Designing a minibinder against 6-carboxy-5,6,7,8-tetrahydropterin synthase

The target is 6-carboxy-5,6,7,8-tetrahydropterin synthase from Planctomycetota, with this sequence: MSSAPDPAPFSLEVEVEFAAAHAIVLMGERERLHGHNWRVVVSVAGDRLDGEELLCDFHAIERMLGAIVAPFRDGNLNETAPFDRVNPTAEAVARYIGAELAAALIRTTPTVHLEWVRVTEAPRCTAVVRLARAQRQQP

Its binding site is a patch of strands and loops, met by a 90-residue minibinder that starts as: MRSREYRKGGHRFKIFVEDDGSVLILPIKPLERVPPSMDLTVIAGGRRYRVHVEKDDNSFHVEILSDEELSDEELFAIAEAVIEKLLELQ

Structure prediction before any mutation:
């Protein structure tokens, strides 16, 4: 059964914000710690609506996303796993959130999949991680 | 890292304090017309402190020009006094 078209007809976007400080290691040198109001938007997509014309329960997606970012809220990313060992760039934060949410969706809401995660650490500065169903690499 | 929310004049801030005495002020909404750096004298807990404040994107790094080790409560009070100065520019 071939069932993996690239674009899904339906998607929902879910957003969370949190305040956190970070310092990026650049060329072997850690920059000075600074803070951002981080904004995260995820897109959850699927092929079908249910009998009530719903793609999924977006409140459950909100709760999952909230739980994933909760350890970062009001803290220093450099002291919070995995960023105590991984450089906490916007790209790395997006990759981490994407991996965690994708795994959670497989367990809880298998009718949808994660398309992308957008992480904005400063106005006009957004990193995007895209997850392709057929090409996704597991960390 | 320790943090505290501070609210004044319709503005909200997160204050972060590190073990090394670093102070970081993050306005929830960006402040307008703030210079990239400032040298200030603030009064906190009845004492005078000279501070250097640098804007870094949407946050402010506060360097306290003092040889003595300051408690968290002193650092938060200094940060709140710096916020008051920043708000005078609004």
């Amino acid at each position: 059964m071939s069932s993996a078209p690239d674009p899904a007809p339906f998607s929902l976007e879910v957003e969370v914000e949190f305040a956190a400080a970070h310092a990026i290691v650049l060329m072997g040198e850690r920059e000075r710690l600074h803070g951002h109001n981080w904004r995260v938007v995820v897109s959850v997509a699927g092929d079908r609506l249910d009998g009530e014309e719903l793609l999924c329960d977006f409140h459950a997606i909100e709760r999952m996303l909230g739980a994933i970012v909760a350890p970062f809220r009001d803290g220093n990313l450099n002291e919070t796993a995995p960023f105590d060992r991984v450089n906490p760039t916007a790209e790395a934060v997006a990759r981490y959130i994407g991996a965690e949410l994708a795994a959670a969706l497989i367990r809880t809401t298998p009718t949808v999949h994660l398309e992308w995660v957008r992480v904005t650490e400063a106005p006009r500065c957004t990193a995007v991680v895209r997850l392709a169903r057929a090409q996704r690499q597991q960390p | 890292m320790r943090s505290r929310e501070y609210r004044k004049g319709g503005h909200r801030f997160k204050i972060f304090v590190e073990d090394d005495g670093s102070v970081l002020i993050l306005p929830i909404k960006p402040l307008e017309r703030v210079p990239p750096s400032m040298d200030l004298t603030v009064i906190a807990g009845g004492r005078r402190y000279r501070v250097h404040v640098e804007k870094d994107d949407n946050s402010f790094h506060v360097e306290i020009l003092s040889d003595e080790e300051l408690s968290d409560e002193e650092l938060f009070a200094i940060a709140e006094a710096v916020i008051e100065k920043l708000l005078e520019l609004q």

On the target, the strands contribute A19 to A21, H34 to N37, E121 and A122, while the loops add R32, L33, D74 to N76, E79 and P123. All structures and binding outcomes here come from computation, and none has been measured. Each step makes one or more replacements in the baseline, the best binder design so far.

1. What does L26D do, placing aspartate on binder strand 3 where leucine rests against target G35, H36 and N37? Predicted affinity falls sharply, and no reliable bound arrangement emerges. Burying a charge in place of a nonpolar side chain is probably costly, since it must shed its water. L26 stays.

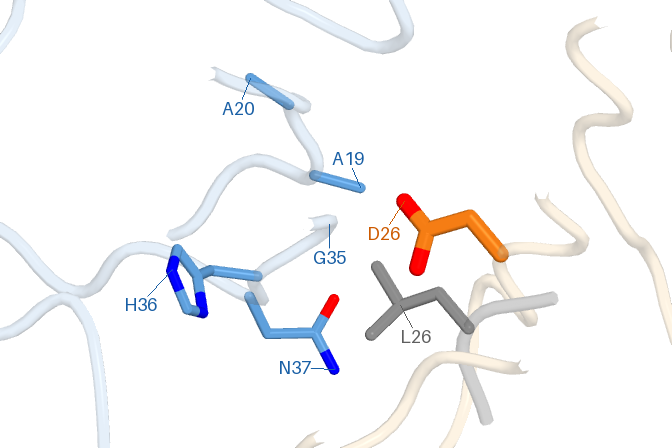
L26D, with the old side chain in gray, the new in orange, and target residues including G35, H36 and N37 in blue. Only one of the repeated predictions is pictured each time, with dashes for its possible hydrogen bonds; a bond that most other predictions lack is treated as absent in the text.

2. How does L24Q fare on the same strand, where the leucine lies against target H34? It ranks far lower, and the binder's placement becomes uncertain. A polar amide may be a poor substitute for hydrocarbon against the histidine ring, so the baseline stands.

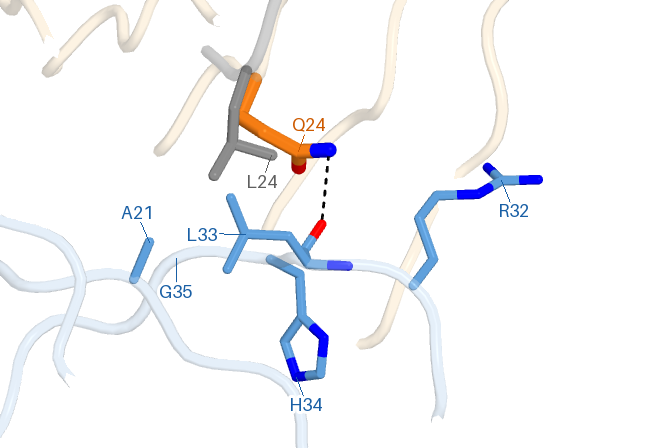
L24Q beside target L33, H34 and G35.

3. What if L24H puts a histidine where that leucine meets target H34? This is expected to reduce affinity greatly and is not kept. No dependable complex is modelled, but the result, like that for glutamine, suggests that polarity suits this position badly.

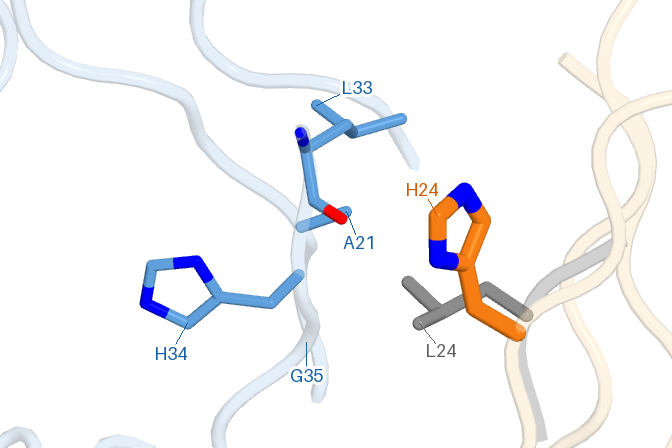
L24H near target A21, L33 and H34.

4. Does D57I matter, exchanging a loop aspartate that leans on target H36 for isoleucine? Predicted affinity is about the same, so D57 remains. The isoleucine only grazes target H36 and A122, while binder N58 gains a hydrogen bond to the backbone of target E121, perhaps offsetting the lost packing.

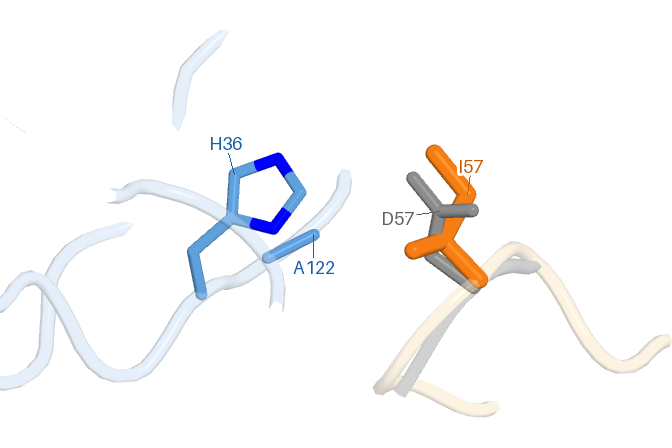
D57I with target H36 and A122.

5. What follows from F16L and E18K on strand 2, where the phenylalanine covers target A20, D74 and G75 and the glutamate touches target L33? Predicted affinity is far lower, and both are discarded. The binder has no well-defined placement. Losing the broad aromatic ring, reversing the charge, or both could be responsible.

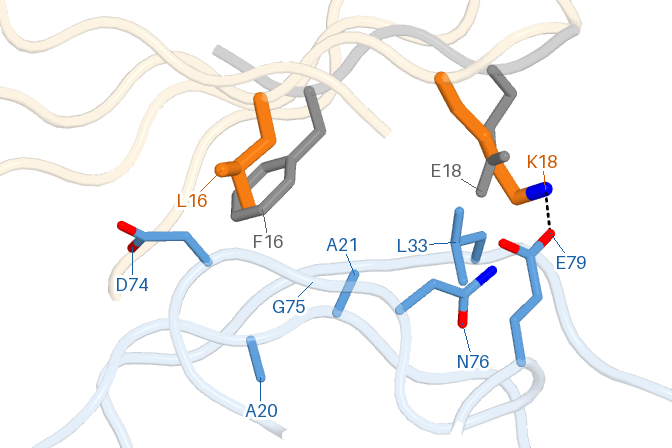
F16L and E18K among target A20, L33, D74 and G75.

6. And if F16L comes with L26V, changing both the ring on target A20, D74 and G75 and the leucine on target G35, H36 and N37? The design ranks lower and is dropped, again without a trustworthy bound structure. The smaller side chains may leave the interface underfilled, though their effects cannot be separated.

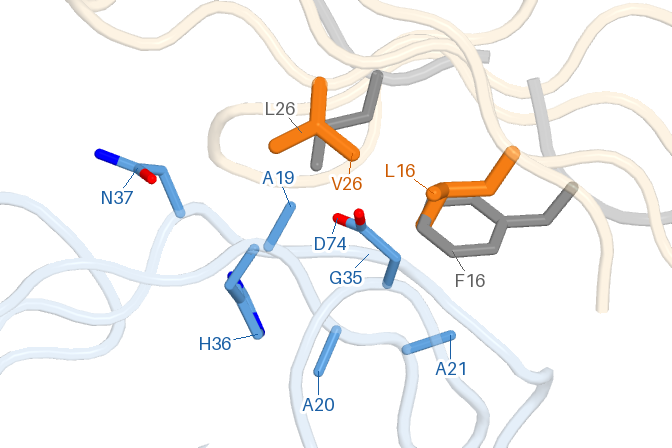
F16L and L26V near target A20, G35, H36, N37 and D74.

7. What comes of N58S, in a loop where asparagine just brushes target A122 and P123? Predicted affinity rises, making this the new baseline. The serine hydrogen-bonds to target H36, and binder L24 gains contact with target L33. The shorter side chain plausibly places its hydroxyl where the amide could not bond.

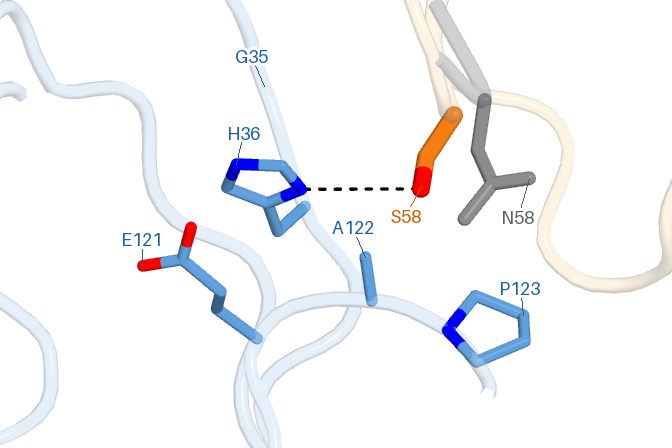
N58S with target H36, A122 and P123.

8. Does L26I make a difference, with the leucine now touching target A19, G35, H36 and N37? It is expected to reduce affinity, so leucine is retained. Isoleucine keeps only target G35 and H36. Binder I28 gains packing against target N37, but binder S3, F16 and E18 lose contacts with target D74, A20 and L33, respectively. Branching next to the backbone may shift how the sheet sits.

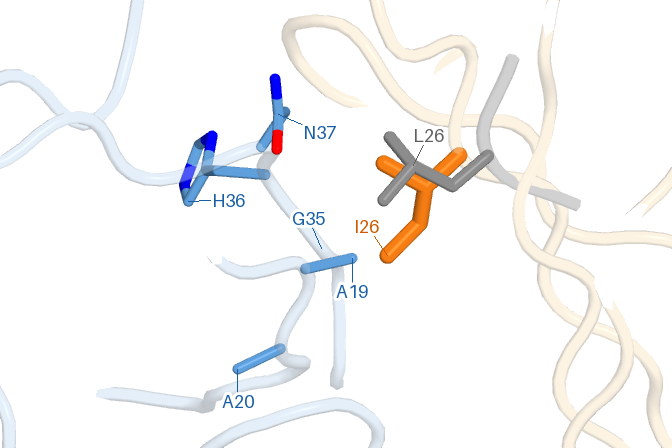
L26I facing target A19, G35, H36 and N37.

9. What happens with P27A, at a strand 3 proline whose backbone hydrogen-bonds to target N37? Predicted affinity is higher, and the replacement joins N58S in the baseline. Alanine only skims target N37, but binder R12 gains a salt bridge to target D74, binder K14 trades packing on that aspartate for a hydrogen bond to its backbone, and binder F16 reaches target L33. Binder M1 and S3 lose contacts with target A21 and D74, respectively. Removing proline's constraint may let the sheet settle differently.

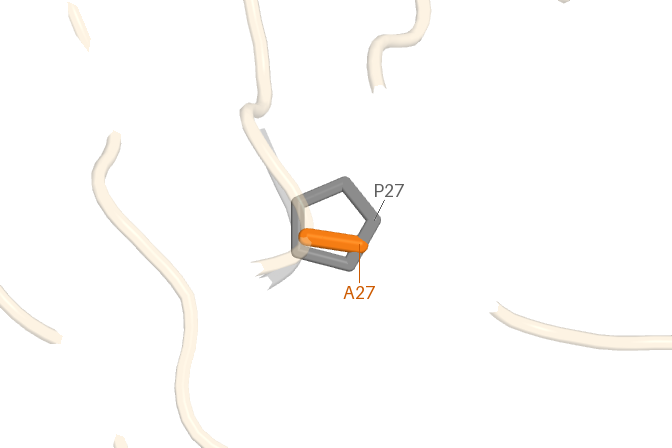
P27A, with the old binder laid onto the new pose and no target residue close enough to draw.

10. Does S66T, at a loop serine with no lasting target contact, have any effect? The design ranks about level, and S66 stays. Threonine likewise finds no steady partner, which probably explains why its extra methyl matters little.

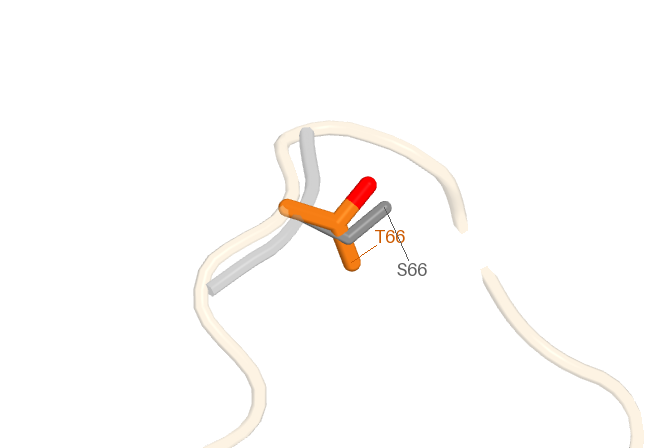
S66T, with no target residue near enough to show.

11. How does L26F turn out, now that the leucine sits on target A19, A20 and G35? Predicted affinity falls steeply, and the baseline is unchanged. No convincing complex is modelled, and the rigid ring may simply be too bulky so near the target's backbone.

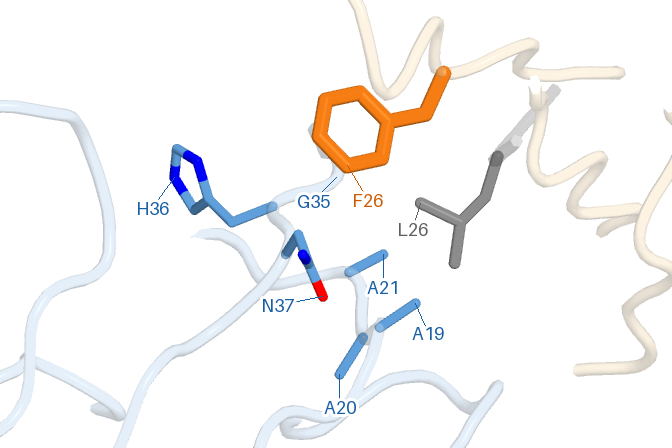
L26F beside target A19, A20 and G35.

12. What do R12N and L24F do together, replacing the strand 2 arginine paired with target D74 and the leucine against target L33 and H34? They rank far lower, and neither is kept. The salt bridge disappears, the new ring meets target A21 and H34, and binder F16 loses target A21, L33 and N76. Lost charge pairing, crowding between the phenylalanines, or both may be the cause.

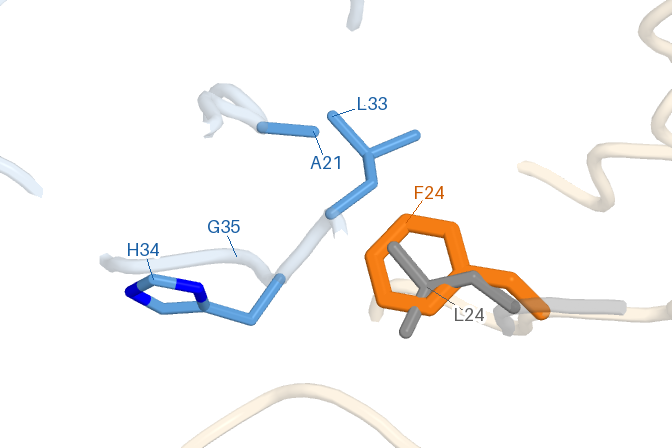
L24F with target A21, L33 and H34.

13. What about H61D on strand 6, where histidine lies against target R32 and hydrogen-bonds to it and to the backbone of target L33? Predicted affinity is much lower, so H61 remains. Aspartate forms a salt bridge with target R32, but the histidine's contacts go, binder I28 leaves target A19, and binder S58 loses a hydrogen bond to target N37. The charge pair apparently cannot make up for the ring's fit.

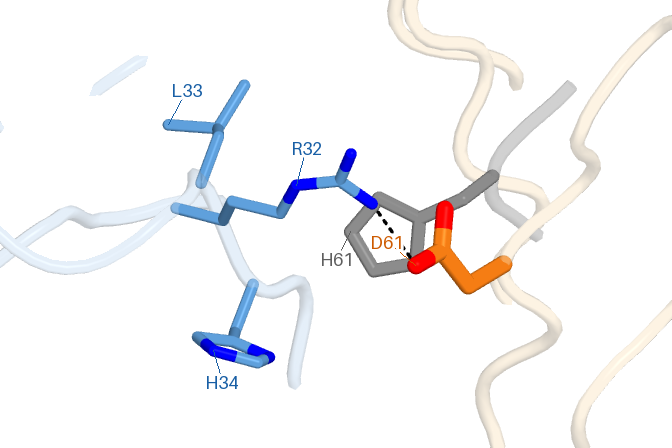
H61D next to target R32, L33 and H34.

14. Where does D56H lead, at a strand 5 aspartate in only glancing contact with target H34 and G35? Predicted affinity hardly moves, and the replacement is left out. Histidine hydrogen-bonds to target R32, but that bond may gain little over bonding with water.

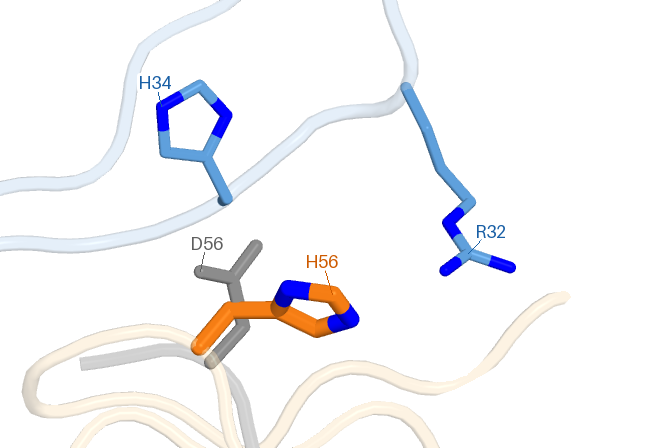
D56H with target R32 and H34.

15. How does the binder take L26S, a serine for the leucine covering target A19, A20 and G35? This is expected to reduce affinity greatly and is set aside. The bound arrangement is uncertain, but a small polar side chain likely gives up the nonpolar surface that leucine buries.

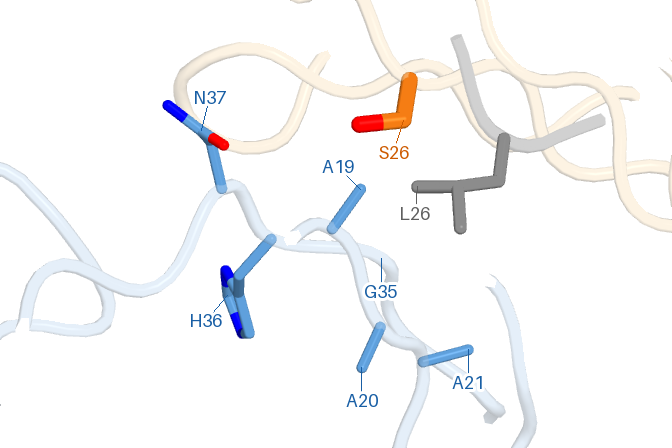
L26S near target A19, A20 and G35.

16. What results from L24V with D56E, shortening the leucine on target L33 and H34 and lengthening the aspartate that skims target H34 and G35? The pair is expected to enhance affinity, and both enter the baseline. Valine keeps target L33, while glutamate lies against target H34 and forms a salt bridge with target R32. Binder M1, L26 and S59 gain packing against target E79, D74 and H34, respectively, though binder H61 loses its bond to the backbone of target L33. Glutamate's reach may complement the smaller valine, but neither can be credited alone.

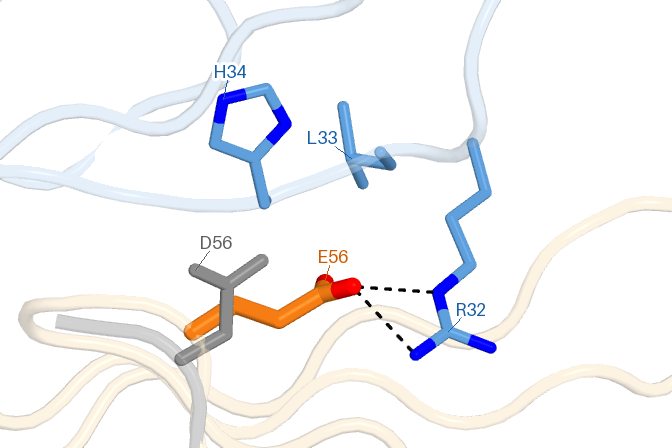
D56E beside target R32, L33 and H34.

17. Does anything change with E5A, at a strand 1 glutamate lacking a steady target partner? Predicted affinity is essentially unchanged, and E5 stays. Binder E56 gains packing against target R32, but alanine makes no lasting contact, suggesting that this position contributes little.

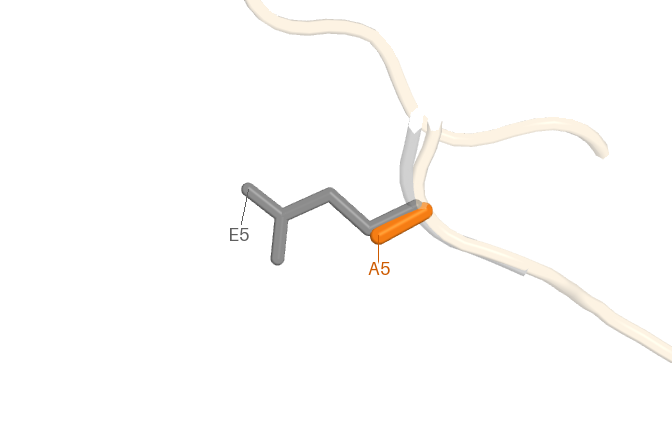
E5A, with no target residue within drawing distance.

18. What is the effect of V17L, at a strand 2 valine that does not consistently touch the target? It ranks about the same and is not adopted. Leucine also stays out of the interface, and binder M1 loses contact with target N76 at no apparent cost.

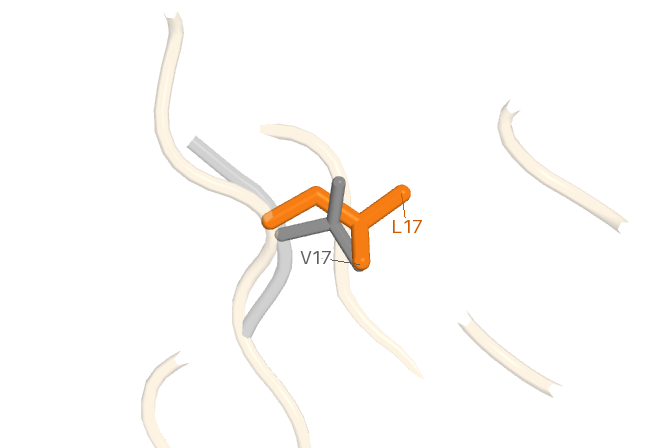
V17L, with no target residue close enough to appear.

The best design comes from step 16 and carries L24V, P27A, D56E and N58S. It ranks far higher than the start, and its interface is modelled with confidence.

Its sequence is: MRSREYRKGGHRFKIFVEDDGSVVILAIKPLERVPPSMDLTVIAGGRRYRVHVEKEDSSFHVEILSDEELSDEELFAIAEAVIEKLLELQ

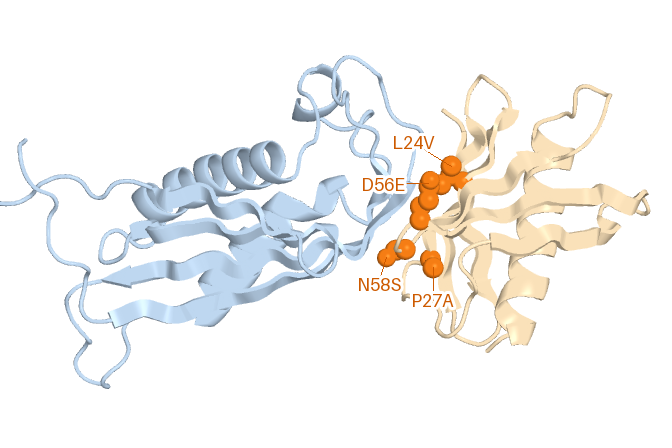
The whole final complex, with the target in pale blue, the binder in pale orange, and side chains that differ from the start as orange spheres.

What does this target want from a binder? The predictions favor a closely fitted nonpolar center: binder L26 against target A19, A20, G35 and D74, binder F16 against target A21, L33, G75 and N76, and an aliphatic side chain at binder position 24 against target L33. Leucine outranks every alternative tried at position 26, while the case for F16 rests on paired replacements.

Around that center, the predictions favor polar partners of suitable reach: binder E54, E56 and H61 at target R32, binder R12 at target D74, and a small hydrogen-bonding S58 along target G35 to N37. They also prefer alanine to proline at binder position 27. E54 is never varied, and V24 and E56 are supported only as a pair. On the binder, the predictions argue against polar residues at 24 or 26, aromatic or beta-branched ones at 26, aspartate at 61, and the combinations F16L with E18K and R12N with L24F.